Antibody mutations at the interface with a Treponema HMA domain

The starting design is an antibody Fv that sits across the strands and adjoining loops of an HMA domain-containing protein from Treponema. All structures and binding effects here are a prediction model's presumably reasonable estimates, and none has been measured.

Target: MEQKIYVAGMTGSEDEQKTAAAVSAVAGVKRCVVNFEKAQVFVDYDENTADIEKTIRDAISSCGFDVLG

Starting design: VH: QVQLQQSGAELAKPGASVNLSCKASGYTFTDYAMHWVKQRPGQGLEWIGYIIPREDFISYNQQFKDKATLTADKSSSTAYMQLSRLTYEDSSVYYCARFNFDNYEKEEYENVWGTGTTVTVSS VL: DVLMTQIPLSLPVSLGDQASISCRSSQNLSEDGGYTYLEWYLQKPGQSPKLLIYKVSNRASGVPDRFSGSGSGTDFTLKISRVEAEDLGVYYCFQDFGDEDTFGSGTKLEIK

Folding the sequences together gives this model.
């Protein structure tokens, strides 16, 4: 399952790396690409993992960034 | 119902500037990106950029970085695009569009475009 | 950044024909951190573009099942199993792989 999430507040590669690490640590996430220049987080995940979409969004928010949508 | 209402046609001279507006309704304006797209007569679609109004975050197509300026007014839920130093090649229809987000609480994939604003540059 | 090339530029058909439209990206983003967020749009004369397909192969709401999308890597295809009059217009692919979003060059589906 692929999802594109808009994320405001990231300002450089350090913020990208922090966000990518947090999202990649979520159980069921297969792949994550973060692009601060587009304010985007791309994630490929196993949709059969319970509440994974909420857990991904919470992981991004816990980094201090604003998840849109 | 999500709606994007674009401002009326513009007639301008070479070298001038114009401001185009896109008023959003039916959703939380500050929670989505607003895209702008150019289409010259009889030509294809060219992506200009987008703005995320909550943070005033802007992403531009490099070819438009010195041509277009994107802004947003949160209080009126209106996105703006200023086109500067107009040339005949800027004569086009300009669309605003709210592209869909993958919302974990919604199952509908929704994409909304404005009806376009025609800009005509002539001497 | 990423260039999207569509083939053909013009596709003359008879009603009821099968149609196939290709979109090729200049960059393979399926490997080494890429992703395949590719869409197809139809623009009828005098109208705004309308979404047909998202995430390569998913039909948008209200899109007939005669439309199907497929592909991966650099090569993507839109197929129409039986062309109807309301299907005529210009088709665009759209990608969000690189630092900038891009539309394909467009394919005009028209009557022979």
């Amino acid at each position: 399952m692929e999802q594109k999430i808009y994320v405001a507040g990231m300002t450089g590669s350090e913020d990208e790396q922090k966000t990518a690490a947090a999202v990649s640590a979520v159980a069921g996430v297969k792949r994550c690409v973060v692009n601060f220049e587009k304010a985007q987080v791309f994630v490929d995940y196993d949709e059969n993992t319970a509440d994974i979409e909420k857990t991904i969004r919470d992981a991004i928010s816990s980094c201090g960034f604003d998840v849109l949508g | 119902q999500v709606q994007l209402q674009q401002s009326g046609a513009e007639l301008a001279k070479p070298g001038a500037s114009v401001n185009l507006s896109c008023k959003a309704s039916g959703y939380t304006f500050t929670d989505y990106a607003m895209h702008w797209v150019k289409q010259r007569p009889g030509q294809g679609l060219e992506w200009i950029g987008y703005i995320i109004p909550r943070e005033d975050f802007i992403s531009y197509n490099q070819q438009f970085k010195d041509k277009a300026t994107l802004t947003a007014d949160k209080s009126s839920s209106t996105a703006y695009m200023q086109l500067s130093r107009l040339t005949y090649e800027d004569s086009s229809v300009y669309y605003c569009a709210r592209f869909n987000f993958d919302n974990y609480e919604k199952e509908e994939y929704e994409n909304v475009w404005g009806t376009g604003t025609t800009v005509t540059v002539s001497s | 950044d990423v260039l999207m090339t569509q083939i053909p530029l013009s596709l003359p058909v008879s009603l009821g024909d099968q149609a196939s439209i290709s979109c090729r990206s200049s960059q393979n983003l399926s490997e080494d951190g890429g992703y395949t967020y590719l869409e197809w749009y139809l623009q009828k004369p005098g109208q705004s573009p309308k979404l047909l397909i998202y995430k390569v192969s998913n039909r948008a709401s209200g899109v007939p099942d005669r439309f199907s999308g497929s592909g991966s890597g650099t090569d993507f295809t839109l197929k129409i199993s039986r062309v109807e009059a309301e299907d005529l217009g210009v088709y665009y692919c759209f990608q969000d792989f690189g630092d900038e979003d891009t539309f394909g060059s467009g394919t005009k589906l028209e009557i022979k």

Numbering is sequential along each chain. The heavy chain surrounds target Y6 and reaches L68 and G69 at the target's C-terminus. Light-chain CDR-L1 lies over target V33 and F42, while aspartates in CDR-L3 pair with target K4 and K38.

1. Light-chain Y35N replaces a CDR-L1 tyrosine that rests on target V33 and F42 and hydrogen bonds to Q40. The variant's predicted affinity is lower than that of the starting design. It cannot be placed reliably, but asparagine is probably too small and polar to cover this hydrophobic patch.

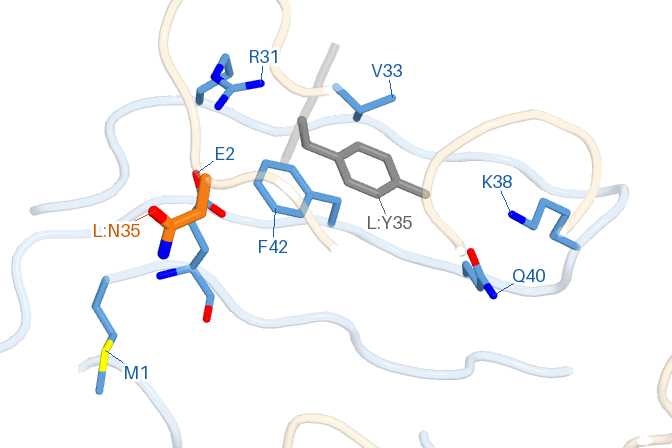
Light-chain Y35N overlaid on the earlier pose, with the old side chain gray, the new one orange, and target residues, including V33, Q40 and F42, blue. Each close-up shows one of several predicted models, with close polar atoms joined by dashes; the description keeps to bonds found in a majority of the models.

2. Heavy-chain S59N alters a CDR-H2 serine that only grazes target E37 and K38. The calculation suggests essentially unchanged binding, so serine stays. Asparagine makes the same glancing contact, apparently too peripheral to matter.

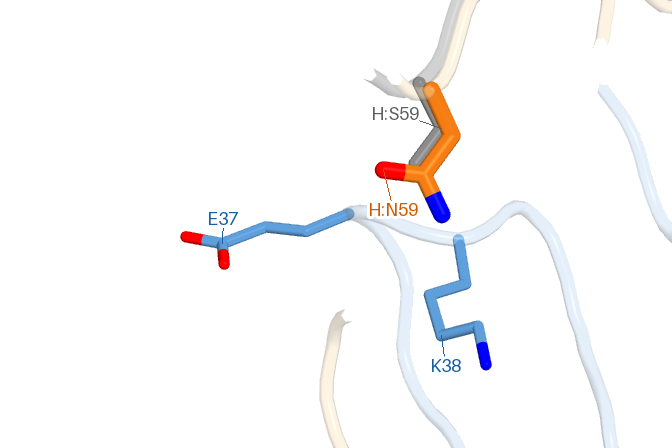
Heavy-chain S59N beside target E37 and K38.

3. Light-chain Y35F removes the hydroxyl that bonds to target Q40 and keeps the ring over V33 and F42. With it, predicted affinity rises, making this the best design so far. The phenylalanine also reaches target E2, R31, V43 and D44, and light-chain T36 and Y37 gain hydrogen bonds to target E2 and Q3. With no hydroxyl to satisfy, the ring presumably settles more fully against the strands.

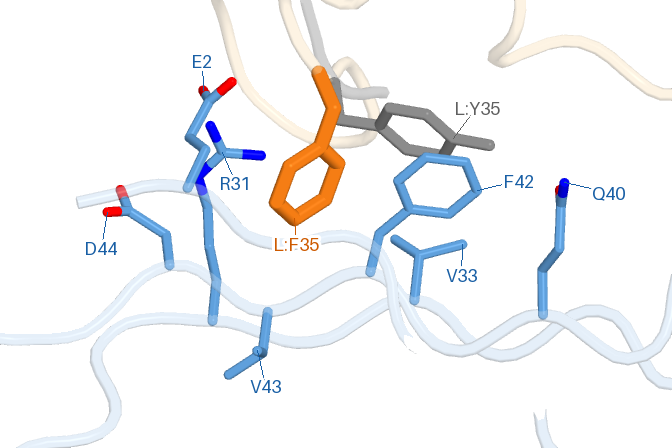
Light-chain Y35F among target E2, R31, V33, Q40 and F42.

4. Light-chain F35Q puts an amide in place of that ring on target V33, F42 and their neighbours. The modelled interaction loses a great deal of strength against the best design so far. No dependable pose emerges, though the parallel with asparagine suggests that this patch needs a broad nonpolar face.

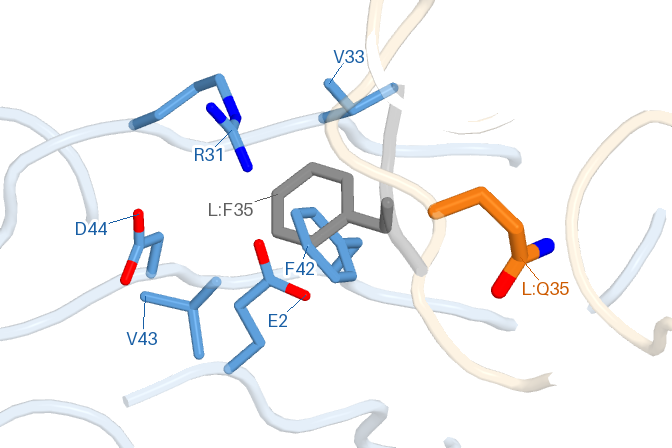
Light-chain F35Q with target R31, V33, F42 and D44.

5. Heavy-chain I52L changes a CDR-H2 residue lying against target Y6 and L68. Predicted affinity is higher, and the mutation is carried forward. Leucine touches the same residues, while heavy-chain A33 gains contact with target Y6 and heavy-chain R54 loses it with L68. The different branching may fit better around Y6, but the contacts do not settle this.

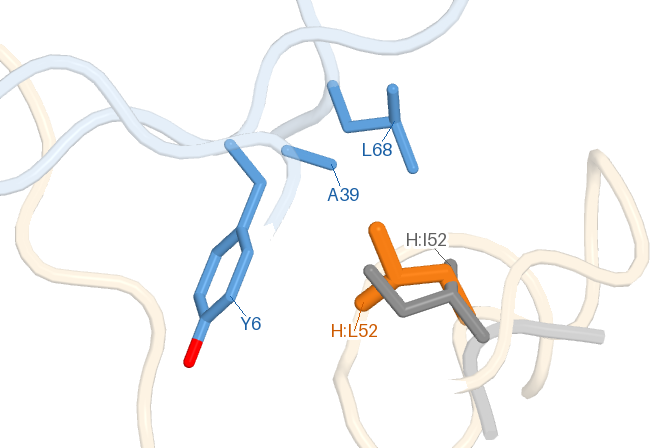
Heavy-chain I52L with target Y6, A39 and L68.

6. Heavy-chain E55D and E107K come together with light-chain D99F. Beforehand, E55 touches target A8 near the like-charged D66, E107 has no stable partner, and D99 brushes target N35 and K38. The prediction points to better binding, and all three are kept. D55 retains A8 and hydrogen bonds to the target G9 backbone, K107 forms a salt bridge with target E53, and the F99 backbone bonds to K38. Shedding negative charge near an acidic target plausibly helps, although the gain cannot be assigned to one mutation.

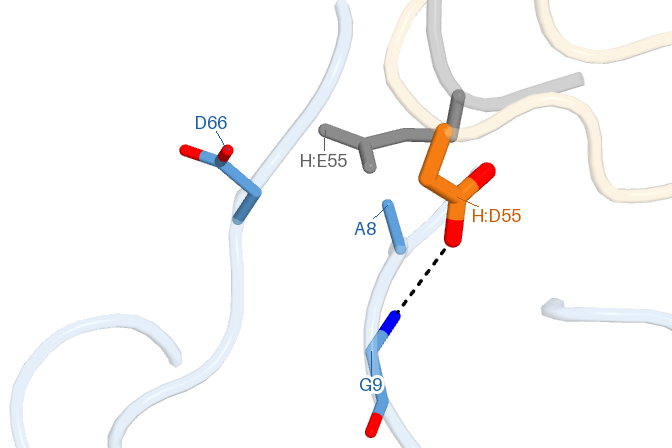
Heavy-chain E55D with target A8, G9 and D66.

7. Heavy-chain Y32F and Y104K are combined with light-chain F35W. Y32 contacts target G69, Y104 lies against target Q3, E53 and R57, and F35 covers the patch around target F42. With these introduced, computed affinity falls. F32 and W35 keep the old contacts, and K104 meets target M1 and pairs with E53. However, heavy-chain F101 loses target Y6 and G69, and heavy-chain D102 loses Q3. A disturbed CDR-H3 may be the cost, with no single mutation clearly responsible.

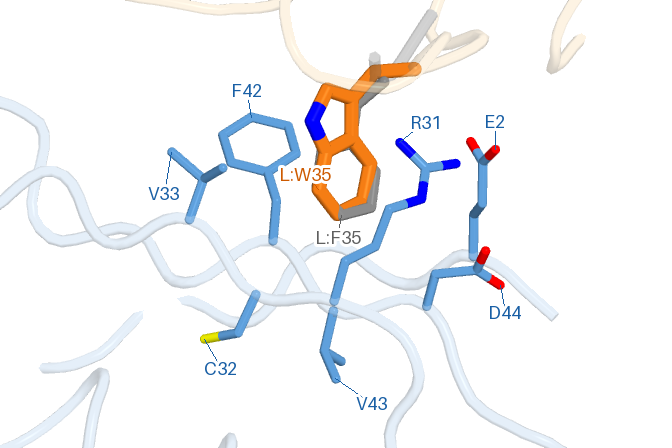
Light-chain F35W with target E2, R31, V33 and F42.

8. Light-chain G34Y adds a ring where glycine skims target E2 and R31. The modelled interaction keeps about the same strength, so glycine stays. The tyrosine bonds to R31 through its backbone, while light-chain G33 loses its bond to R31 and heavy-chain K107 its salt bridge. The ring itself seems to add little.

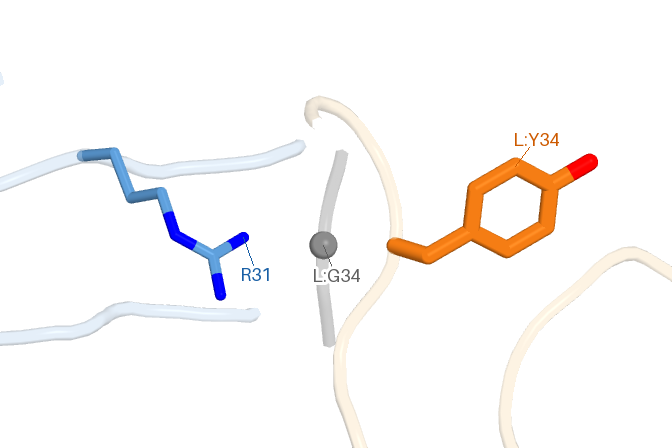
Light-chain G34Y beside target R31.

9. Heavy-chain T30W, F57Y and D102Y span all three heavy-chain CDRs. T30 is at the edge of target L68, F57 covers the target loop and strand junction at E37, K38 and A39, and D102 touches target Q3. The calculation suggests much poorer binding. W30 remains marginal, Y57 bonds to the E37 backbone, and Y102 adds target M1. Meanwhile, heavy-chain R54 loses both L68 and its salt bridge to target D66, and light-chain F99 loses its bond to K38. These losses may outweigh the gains, but the mutations' effects cannot be separated.

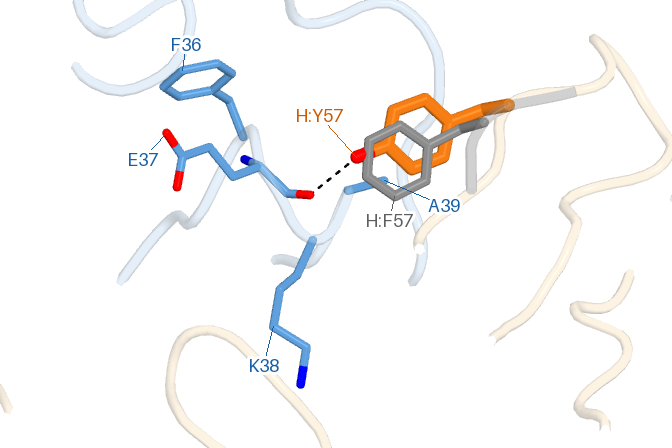
Heavy-chain F57Y with target F36, E37, K38 and A39.

10. Heavy-chain K107Y replaces the CDR-H3 lysine paired with E53 on a target helix. Predicted affinity drops. Tyrosine makes only faint contact with target M1, so a positive charge here probably suits the acidic surface better.

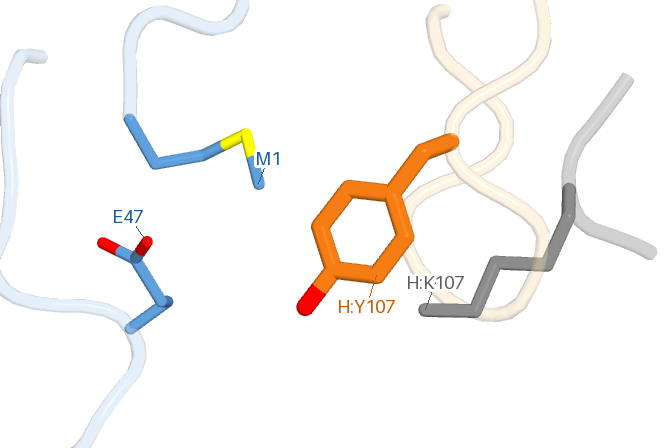
Heavy-chain K107Y with target M1 and E47, the old binder overlaid on the new pose.

11. Heavy-chain A33P changes a CDR-H1 alanine that sits against target Y6. The modelled interaction gains strength over the best design so far, and proline is retained. It still contacts Y6, although heavy-chain H35 loses its hydrogen bond to that residue. Light-chain Y37 gains a bond to the target E2 backbone, and light-chain D96 gains one to target Q40. Proline may stiffen the loop and subtly reseat the Fv.

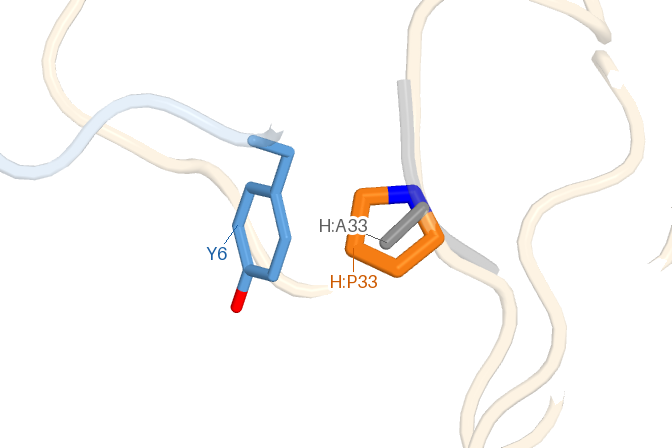
Heavy-chain A33P beside target Y6.

12. Heavy-chain Y50L replaces a CDR-H2 tyrosine that leans on target Y6 and bonds to the K38 backbone. Expected affinity is lower. Leucine scarcely reaches either residue, and heavy-chain L52 also loses Y6. Tyrosine's reach and hydroxyl probably both matter, and a new bond from heavy-chain S59 to the target E37 backbone apparently cannot compensate.

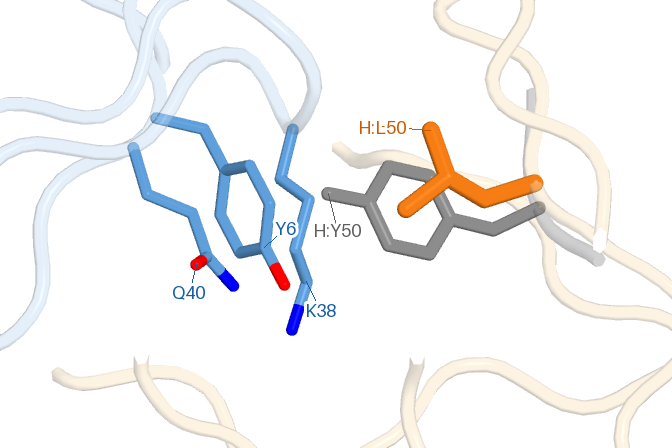
Heavy-chain Y50L with target Y6, K38 and Q40.

13. Heavy-chain L52D and F101L accompany light-chain D96F. L52 contacts target Y6 and L68, F101 contacts target Y6 and G69, and D96 pairs with target K4 and K38 while bonding to Q40. The prediction is for far weaker binding. D52 hardly meets the target, L101 touches Y6 and L68, and F96 rests on K4 without the former polar bonds. Lost salt bridges and a charge beside a hydrophobic surface are both plausible causes, though neither is tested alone.

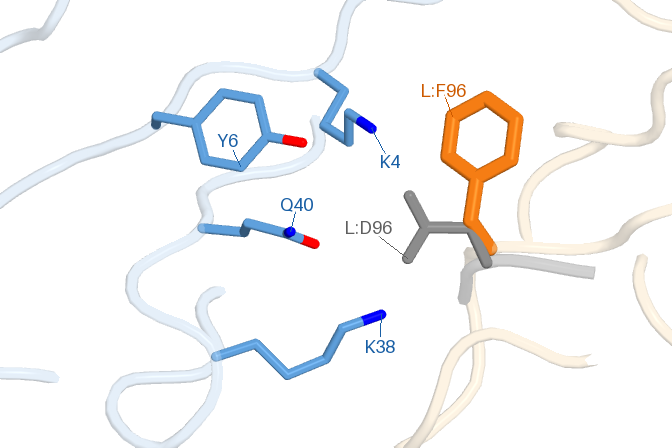
Light-chain D96F with target K4, Y6, K38 and Q40.

14. Light-chain G33A adds a methyl group to a glycine whose backbone bonds to target R31. Computed affinity holds roughly steady, and glycine stays. Alanine loses that bond and just brushes target V33, suggesting that the bond contributes little.

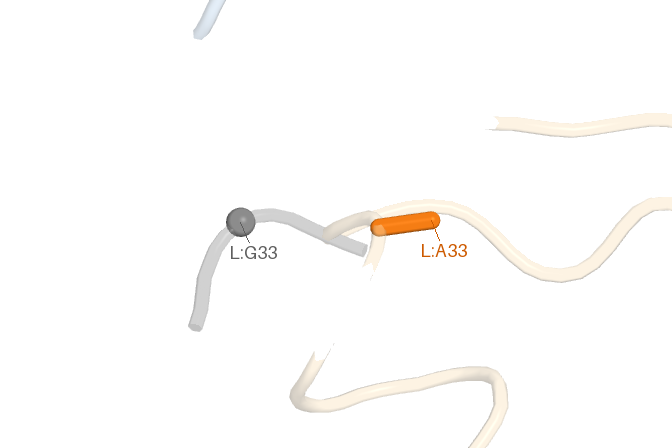
Light-chain G33A, the old binder overlaid on the new pose, with no target residue close enough to draw.

15. Heavy-chain P33A with light-chain F35Y and F99D restores three starting residues. P33 sits on target Y6, F35 covers the target F42 patch, and F99 now only grazes target K38. The modelled interaction loses strength. A33 keeps Y6, but Y35 returns to target Q40 with a smaller footprint, D99 lies near the like-charged target E37, and light-chain Y37 loses bonds to the target E2 and Q3 backbone. This agrees with the earlier single-mutation gains from F35 and P33, while F99's share remains unknown.

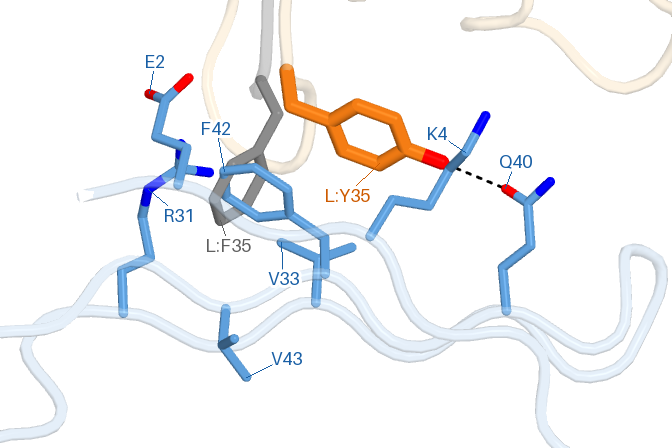
Light-chain F35Y with target E2, V33, Q40 and F42.

The best design overall is variant 11, carrying heavy-chain A33P, I52L, E55D and E107K with light-chain Y35F and D99F. It is predicted to bind far better than the starting design, with moderate confidence in the modelled interface.

Final design: VH: QVQLQQSGAELAKPGASVNLSCKASGYTFTDYPMHWVKQRPGQGLEWIGYILPRDDFISYNQQFKDKATLTADKSSSTAYMQLSRLTYEDSSVYYCARFNFDNYEKKEYENVWGTGTTVTVSS VL: DVLMTQIPLSLPVSLGDQASISCRSSQNLSEDGGFTYLEWYLQKPGQSPKLLIYKVSNRASGVPDRFSGSGSGTDFTLKISRVEAEDLGVYYCFQDFGFEDTFGSGTKLEIK

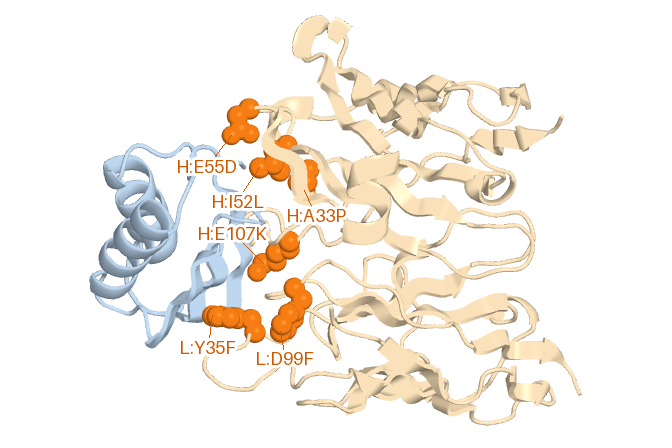
The whole final complex, with the target pale blue, the binder pale orange, and side chains that differ from the start as orange spheres.

The predictions favor nonpolar cover on two target patches. Over V33 and F42, light-chain position 35 does best as phenylalanine; tyrosine and the amides fare worse, and tryptophan appears only in a losing combination. Around target Y6 and L68, the preferred heavy-chain residues are P33, Y50 and L52, with F101 alongside. Polar contacts complete the modelled site: light-chain D96 and D101 meet the target lysines, light-chain Y37 bonds to the backbone of the first strand, and heavy-chain R54 pairs with target D66. Lysine is favored over tyrosine at heavy-chain 107, although its salt bridge does not persist in the final model. The predictions argue against putting polar side chains on either patch, removing the charge pairs, or placing acids near target E37 and D66, though the last two points rest on combined mutations. The changes tried at heavy-chain 59 and light-chain 33 and 34 make little predicted difference.